A tryptophan on a β-strand, with hydrophobic side chains and several acidic residues sharing the surface, is the landmark of this site on a PH domain-containing protein from Curtobacterium. The binder was a nanobody (VHH). Every structure here, and every verdict on whether binding rose, fell or held, came from computation rather than experiment.

Target sequence: MGDHSTPLLKKVATYLADHENSGAADIIPGYAPPTSSRPSRRIEVGGRLTLTPEVIWFHAHPLNFARSDFGIPVEEIARLDDVSSGLRKKVRITLRSGIEPTFLMWGIPRFIEAVERARSAL

Starting nanobody: QVQLVESGGGSAQPGGSLRLSCAVSGSTSNIYAAGWFRQAPGKQRELVARISIRRQTINYADSVKGRFTISRDNGWNTVYLQSNSLKPEDSAVYYCNVMTFRGTNLFLPEYWGQGTQVTVSS

The predicted pose of the binder on its target:
């Protein structure tokens, strides 16, 4: 029961677990950050984001490879940035803790606007 | 892991009061926030009240402001919803909800109770 009663926005999104400060160590079982002797692997978890007035919920597509549903409390968001690179459309959500979960998605300007509106209404 | 058991529901007359309780057991040291949600037949589940420990914020649905009060004890062992001036439209199943920290970041698993029925006669 991860959805709340009145979602403000739902969006197909891919969590980029391989990005620095992604928070993947708490999300992906067995995750190990890259080292000079063990370079990074692309670790991407497809799913959906649901924005409610209080929380952005990520729900991974059902699956075997990750224990990957989690919530980002809107009150903990410090900033959102469009960090797209070429055709990879990416939004970075920086939390006050310094963790920076990053997602592939389409429609980043509308997503940022919706989240900023929810933040200001708190 | 956290377990939640709601109590205190039942029948009330318009203008009456009920005090809902949510007994919280298990690993309570990592609680970030608790809330009450409700769902009436044919309606979407909606937030009623939420209290967060980190930012000390309390949020109420507009429909219950001034009538309902959320509170908790010092140890987060019990979360309360004092529901005054009850109306027939407050009739619903009320669910307790708790969000916790996961590890050292703010990606929060969510826990739900099984619900308690509130019925206000028309």
């Amino acid at each position: 029961m991860g959805d709340h009663s009145t979602p403000l926005l739902k969006k197909v999104a891919t969590y980029l677990a391989d990005h620095e400060n992604s928070g993947a160590a708490d999300i992906i079982p067995g995750y190990a950050p890259p080292t000079s002797s063990r370079p990074s692997r692309r670790i991407e978890v497809g799913g959906r984001l649901t924005l409610t007035p209080e929380v952005i919920w990520f729900h991974a597509h059902p699956l075997n490879f990750a224990r990957s549903d989690f919530g980002i409390p809107v009150e903990e968001i410090a900033r959102l940035d469009d960090v797209s690179s070429g055709l990879r459309k990416k939004v970075r959500i920086t939390l006050r803790s310094g963790i920076e979960p990053t997602f592939l998605m389409w429609g980043i300007p509308r997503f940022i606007e919706a989240v900023e509106r929810a933040r200001s209404a708190l | 892991q956290v377990q939640l058991v709601e109590s205190g529901g039942g029948s009330a007359q318009p203008g009456g009061s009920l005090r809902l309780s949510c007994a919280v057991s298990g690993s309570t040291s990592n609680i970030y926030a608790a809330g009450w949600f409700r769902q009436a037949p044919g309606k979407q589940r909606e937030l009623v009240a939420r209290i967060s420990i980190r930012r000390q914020t309390i949020n109420y649905a507009d429909s219950v402001k001034g009538r309902f009060t959320i509170s908790r004890d010092n140890g987060w062992n019990t979360v309360y919803l004092q529901s005054n001036s009850l109306k027939p439209e407050d009739s619903a199943v009320y669910y307790c909800n708790v969000m916790t920290f996961r590890g050292t970041n703010l990606f929060l698993p969510e826990y739900w109770g099984q619900g308690t029925q509130v019925t206000v006669s028309s």

Numbering runs sequentially along each chain, not by an antibody scheme. Each mutant was built on the best design so far, called the reference, and compared with it.

## Mutant 1: M99P

Consider M99P: relative to the starting design, predicted affinity was sharply lowered. Met99 in CDR3 had only grazed the target's Val55, Trp57 and Pro73, yet the mutant could not be placed reliably on the target. Proline removes a backbone NH and restricts the chain, so the damage probably lay in the shape of the loop.

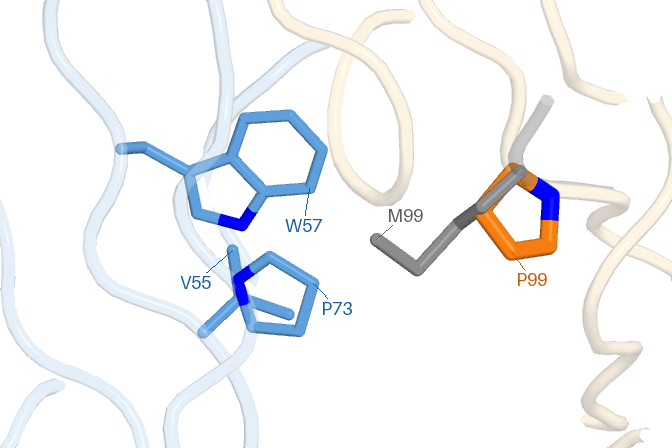
M99P overlaid on the earlier pose near Val55, Trp57 and Pro73, with the old side chain gray, the new one orange and target residues blue. Only one of the repeated predictions is pictured each time, with dashes for its possible hydrogen bonds; the text goes by what most predictions agree on, which may be fewer bonds.

## Mutant 2: T104P+L108K

Once T104P+L108K was introduced, the modelled interaction weakened greatly. In CDR3, Thr104 had brushed the target's Asp26, and Leu108 its Trp57, Phe70 and Gly71. No dependable binding mode remained. Either a stiffened backbone or a charge beside aromatic rings could have been responsible.

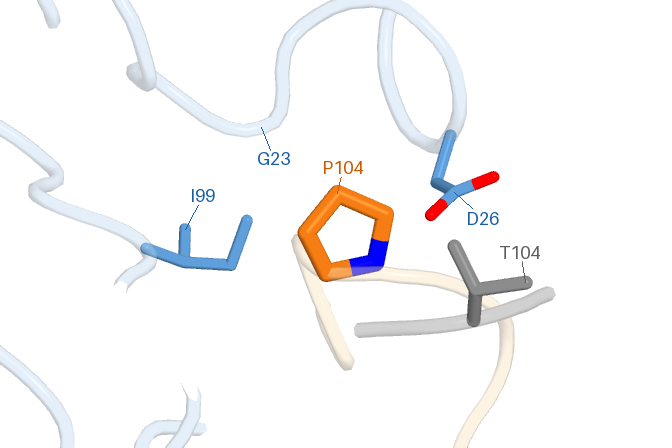
T104P overlaid on the earlier pose, near target Gly23, Asp26 and Ile99.

## Mutant 3: S52T+R55P+R102K+N105P

As far as predicted binding went, S52T+R55P+R102K+N105P was highly detrimental. In CDR2, Ser52 had hydrogen-bonded to target Glu75 while Arg55 lay against it. In CDR3, Arg102 had skimmed target Asp26 and Ile27, and Asn105 had hydrogen-bonded to Asp26 and touched Ile99. The mutant had no trustworthy pose. The prolines were natural suspects, but four simultaneous replacements left the cause open.

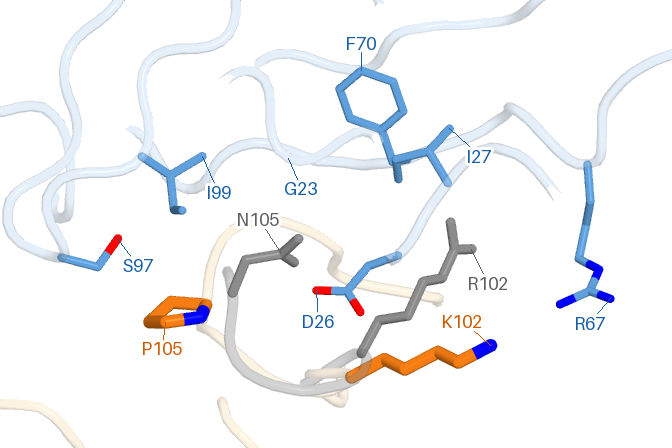
N105P and R102K overlaid on the earlier pose, near target Asp26, Ile27 and Ile99.

## Mutant 4: E110P

It seemed from the prediction that E110P bound less strongly than the reference. Glu110 in CDR3 had hydrogen-bonded to target His4 and rested against both His4 and Trp57. A proline side chain cannot make that bond and may also have bent the loop, though the complex was too uncertain to tell.

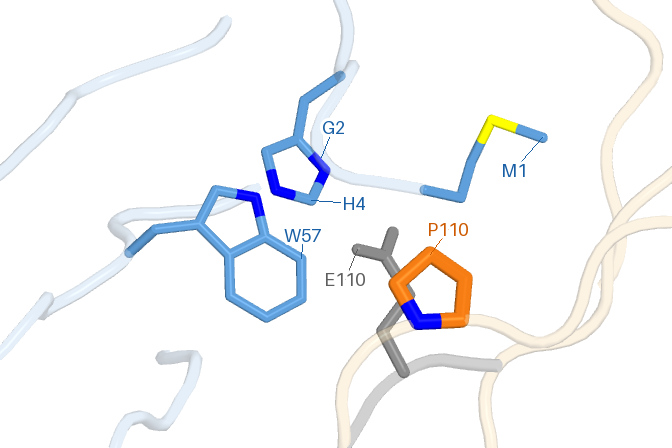
E110P with target His4 and Trp57.

## Mutant 5: S52T

Following S52T, the target was expected to be bound worse than by the reference. The binder's Ser52 had donated a hydrogen bond to target Glu75, and with threonine no convincing pose emerged. Threonine keeps the hydroxyl, so that contact alone did not explain the loss.

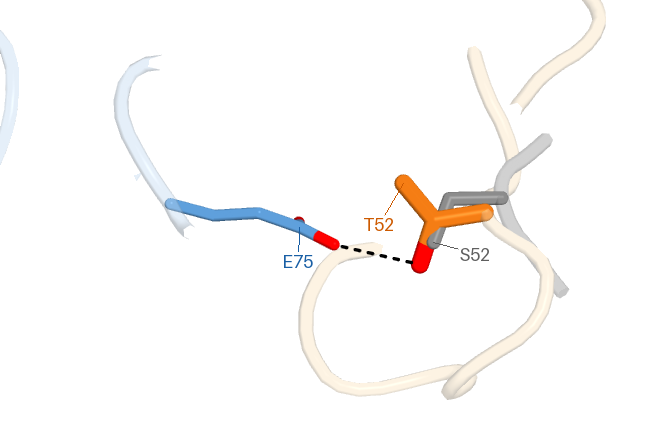
S52T beside target Glu75.

## Mutant 6: P109Q

Consider P109Q: predicted affinity was greatly raised, and this mutant became the reference. Pro109 in CDR3 had made no lasting contact, and Gln109 only grazed target Trp57, so the main changes lay elsewhere. The binder's Arg50 and Arg55 gained salt bridges to target Glu54 and Glu75 respectively, and its Asn105 gained a backbone hydrogen bond to Ser97. Meanwhile, its Tyr32 let go of target Glu76, and its Ser52 of Glu75. Removing the proline plausibly freed CDR3 and let the whole interface resettle.

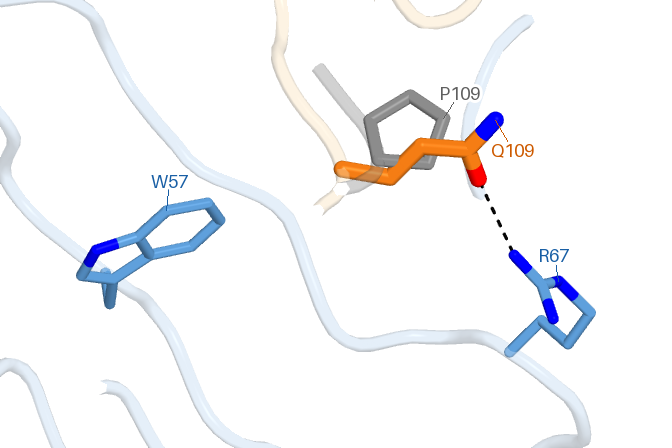
P109Q with target Trp57 and Arg67.

## Mutant 7: Y32F

Once Y32F was introduced, the computed interaction persisted at about the same strength, and the reference stayed. The CDR1 ring still lay on target Pro73 and Glu75 but lost its hydrogen bond to Glu75. The binder's Arg55 salt bridge also went, as did a backbone hydrogen bond from its Thr104 to target Asp26. The hydroxyl appeared dispensable.

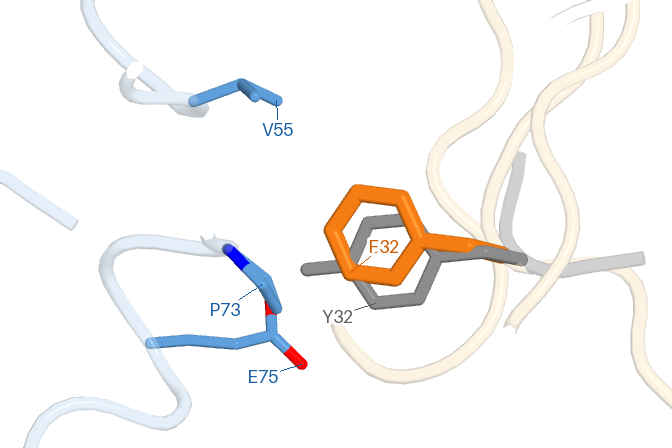
Y32F with target Val55, Pro73 and Glu75.

## Mutant 8: L106Y+F107Q+L108R+Y111L

For modelled binding, L106Y+F107Q+L108R+Y111L was severely detrimental, leaving no credible pose. In the reference CDR3, Leu106 lay against target Glu76, Arg96 and Ser97, while Phe107 sat in a hydrophobic patch including target Ile27, Phe70, Ile72, Leu95 and Ile99. Leu108 covered target Val55, Trp57 and Pro73 and paired backbone to backbone with Gly71. The binder's Tyr111 had no stable contact. Putting polar and charged groups on such greasy surfaces was the likeliest problem, although no replacement was tested alone.

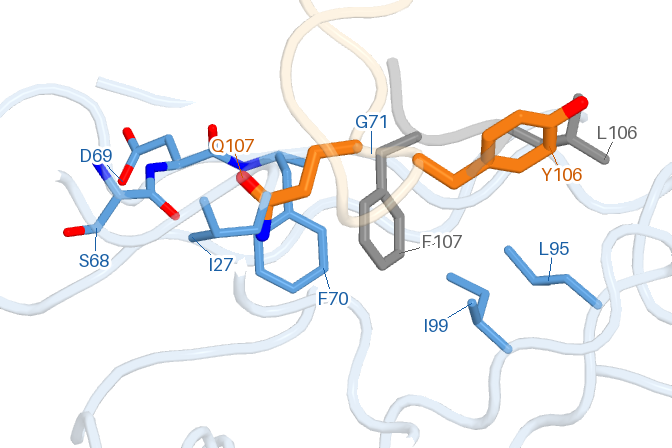
F107Q and L106Y overlaid on the earlier pose, near target Ile27, Phe70, Leu95 and Ile99.

## Mutant 9: R55N+Q109W

The R55N+Q109W mutant appeared, by computation, to bind less strongly than the reference. The binder's Asn55 scarcely reached target Glu75, where arginine had formed a salt bridge. Its Trp109 gained packing on target Asp26, Ile27 and Phe70 and a hydrogen bond to the Asp69 backbone. However, the binder's Arg102 lost its own hold on Asp26, Ile27 and Asp69, suggesting that the tryptophan had displaced a neighbour rather than added to the interface.

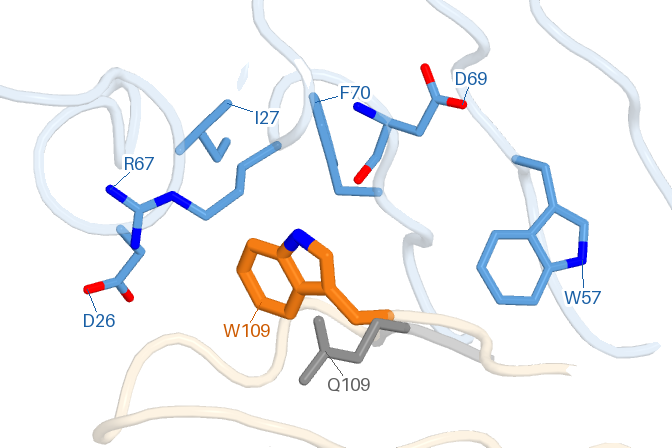
Q109W with target Asp26, Ile27, Asp69 and Phe70.

## Mutant 10: Y32K+M99L

Following Y32K+M99L, predicted binding was far worse than the reference's. Lys32 in CDR1 formed a salt bridge with target Glu75 but gave up the ring's packing on Pro73 and Glu75, and the binder's Arg55 stopped lying against that glutamate. Leu99 in CDR3 kept target Trp57 but lost Val55. An exposed charge pair, which competes with water, may have been poor compensation for the lost packing.

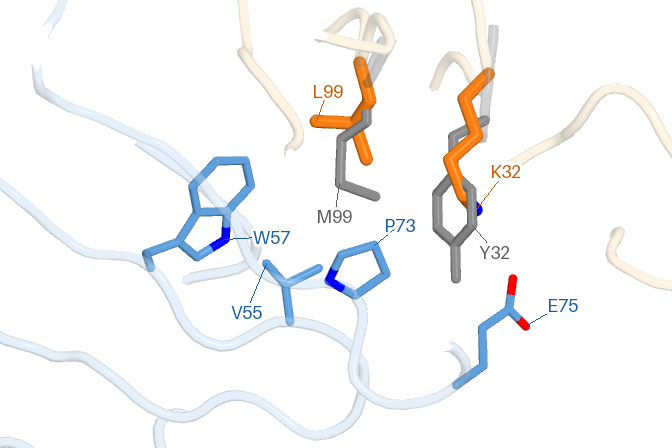
Y32K+M99L with target Val55, Trp57, Pro73 and Glu75.

## Mutant 11: S52F+N105T

Consider S52F+N105T: computed affinity was raised, and both replacements were carried forward. Ser52 in CDR2 had by now no persistent contact, whereas Phe52 leaned on target Glu54. Thr105 in CDR3 preserved asparagine's side-chain hydrogen bond to target Asp26, its packing on Asp26 and Ile99, and its backbone bond to Ser97. Backbone bonds from binder positions 104 and 105 to Asp26 were among the losses. The new ring contact may have outweighed them, but the credit could not be divided.

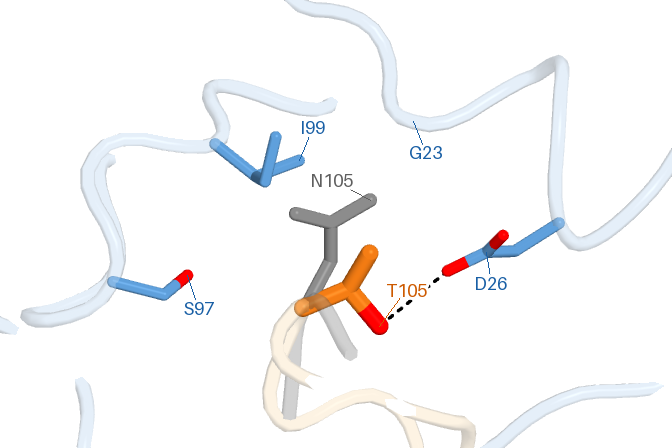
N105T with target Asp26, Ser97 and Ile99.

## Mutant 12: Y32F+R102I+T104G+F107L

Once Y32F+R102I+T104G+F107L was introduced, the predicted interaction strengthened, giving a new reference. The binder's Phe32 stayed on target Pro73 and Glu75. In CDR3, Ile102 rested on target Asp26, replacing arginine's hydrogen bonds to the target backbone, and Gly104 just brushed target Ser97, as threonine had. The smaller Leu107 still reached target Ile27, Phe70, Leu95 and Ile99, while Thr105 lost its hydrogen bond to Asp26. With contacts mostly lost, they offered no clear explanation for the gain. Y32F alone had been neutral earlier, hinting that CDR3 was the source.

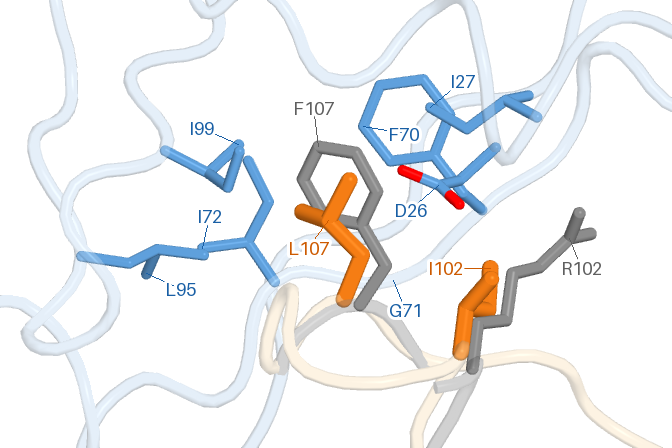
F107L and R102I with target Asp26, Ile27, Phe70, Leu95 and Ile99.

## Mutant 13: G104S

As far as predicted binding went, G104S was essentially neutral, and glycine was kept. Either residue at this CDR3 position made only glancing contact with target Ser97, so the added hydroxyl apparently had little to do.

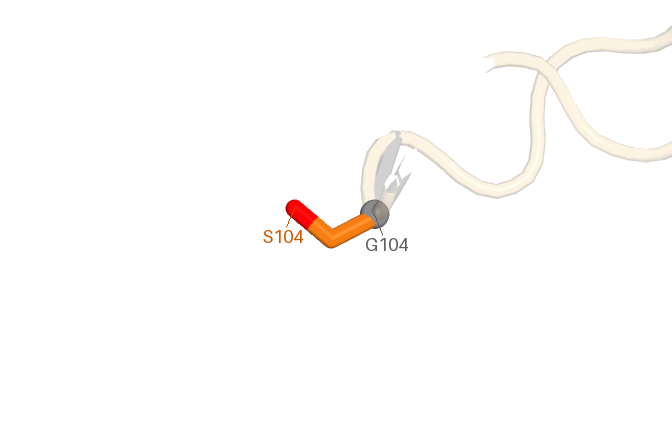
G104S, with no target residue near enough to be drawn.

## Mutant 14: F32N

In the model, F32N seemed to bind far less strongly than the reference. Asn32 in CDR1 found a hydrogen bond to target Glu76 but abandoned Pro73 and Glu75, and the binder's Leu107 came off target Ile99. As a single replacement, this was the cleanest evidence that a broad ring mattered more here than a polar contact.

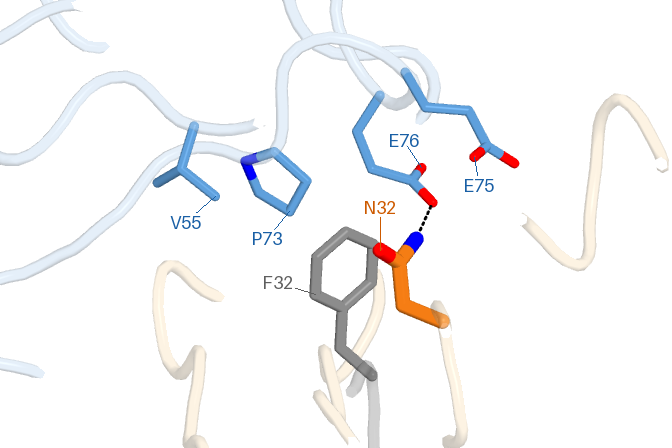
F32N with target Pro73, Glu75 and Glu76.

## Mutant 15: F32K+M99Y

Following F32K+M99Y, the target was predicted to be bound much worse. The binder's Lys32 again traded ring packing for a salt bridge to target Glu75, and its Tyr99 touched target Val55 as well as Trp57. In CDR2, Arg54 also paired with Glu75, while Arg55 lost its packing there. Added contacts did not rescue the mutant, which fitted a need for the ring, though tyrosine may have carried its own cost.

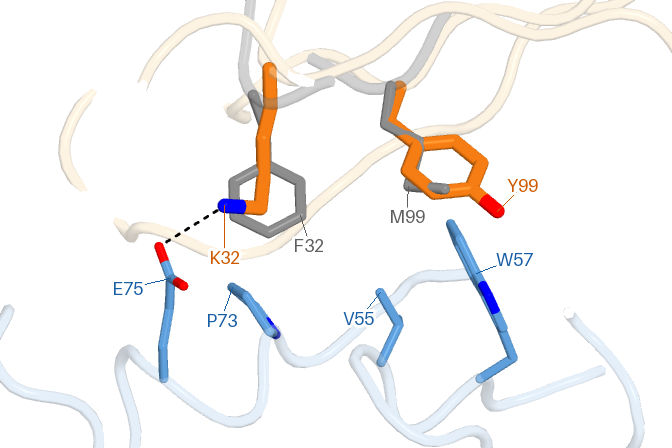
F32K+M99Y with target Val55, Trp57, Pro73 and Glu75.

## Mutant 16: R50K+L108F

Consider R50K+L108F: modelled affinity was greatly lowered. Lys50 in CDR2 kept the charge but lost the salt bridge to target Glu54, merely grazing Asp3. Phe108 in CDR3 lay on target Trp57, without leucine's packing on Val55, Gly71 and Pro73 or its backbone hydrogen bond to Gly71. Both replacements look conservative, but reach and shape probably counted for more than chemical class.

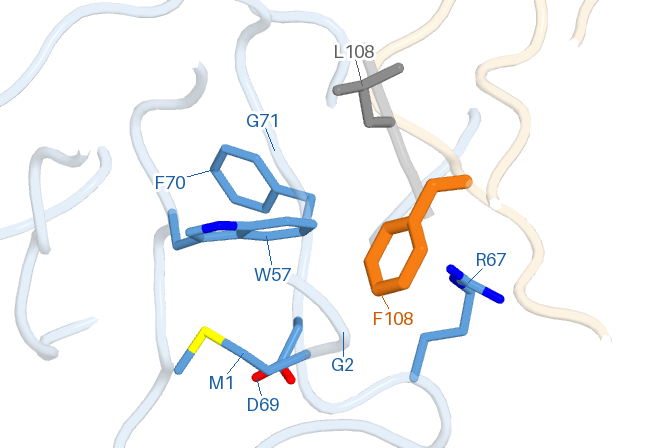
L108F with target Trp57, Phe70 and Gly71.

## Mutant 17: F32V+T105R

Once F32V+T105R was introduced, the computed interaction weakened sharply. Val32 in CDR1 made no sustained contact, suggesting that hydrophobicity without reach was insufficient. Arg105 in CDR3 formed a salt bridge to target Asp26 and stayed on Ile99, but lost the backbone bond to Ser97. Its neighbours Leu106 and Leu107 slipped off target Arg96 and Leu95 respectively.

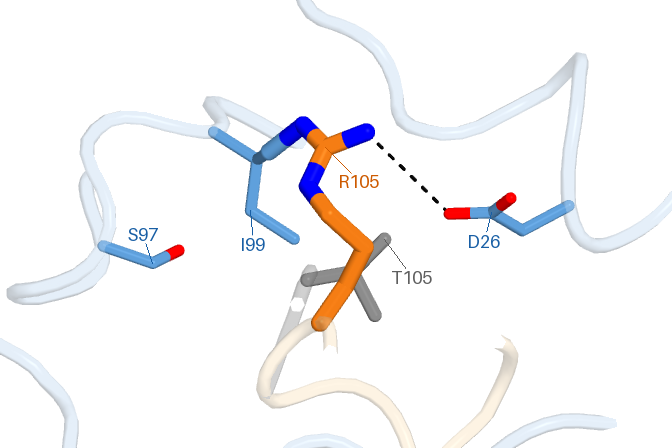
T105R with target Asp26, Ser97 and Ile99.

## Mutant 18: T105K

For predicted binding, T105K was detrimental. The binder's Lys105 kept the contacts with target Ser97 and Ile99 and exchanged packing on Asp26 for a salt bridge. Elsewhere, the binder's Arg54 came close to the similarly charged target Arg96. That repulsion, or the loss of threonine's compact fit, may have outweighed the new charge pair.

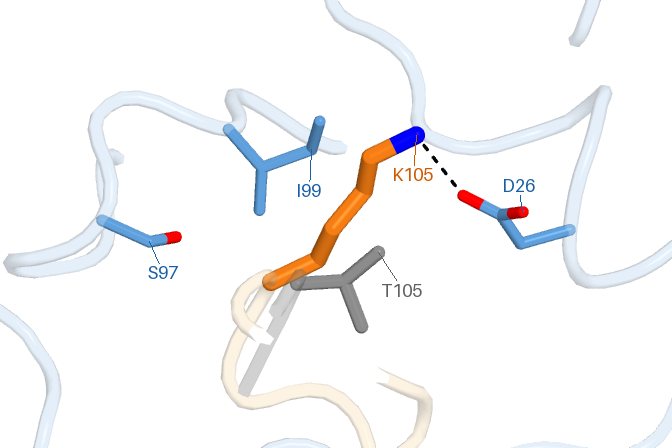
T105K with target Asp26, Ser97 and Ile99.

## What this target wants

The best design overall was mutant 12, predicted to bind far better than the start. It carried Y32F+S52F+R102I+T104G+N105T+F107L+P109Q.

Final nanobody: QVQLVESGGGSAQPGGSLRLSCAVSGSTSNIFAAGWFRQAPGKQRELVARIFIRRQTINYADSVKGRFTISRDNGWNTVYLQSNSLKPEDSAVYYCNVMTFIGGTLLLQEYWGQGTQVTVSS

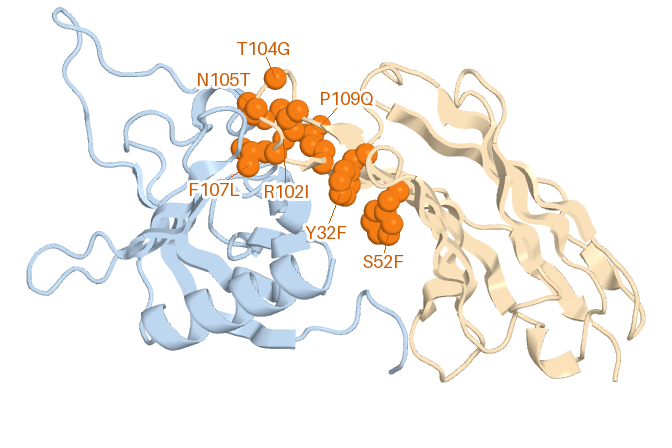
The final complex, with the target pale blue, the binder pale orange and side chains that differ from the start as orange spheres.

The predictions favored a hydrophobic CDR3 segment: Leu106 against target Glu76, Arg96 and Ser97, Leu107 in the patch of Ile27, Phe70, Leu95 and Ile99, and Leu108 on Val55 and Pro73 with its backbone bonded to Gly71. Nearby, they preferred a compact, neutral Thr105 between target Asp26 and Ile99, and glutamine over proline at binder position 109. The binder's Met99 and Glu110 covered target Trp57.

Outside CDR3, they favored an aromatic ring at position 32, either tyrosine or phenylalanine, over target Pro73 and Glu75. The best CDR2 met the target's acidic residues, with Arg50 and Phe52 at Glu54, Arg54 at Glu76 and Arg55 at Glu75.

The predictions argued against new prolines in CDR3, non-aromatic residues at binder position 32 and long cations at 105. On evidence from combined replacements only, they also discouraged a polar residue at 107 and changes to Arg50 or Leu108. A new salt bridge or hydrogen bond was generally a poor trade when it cost existing packing.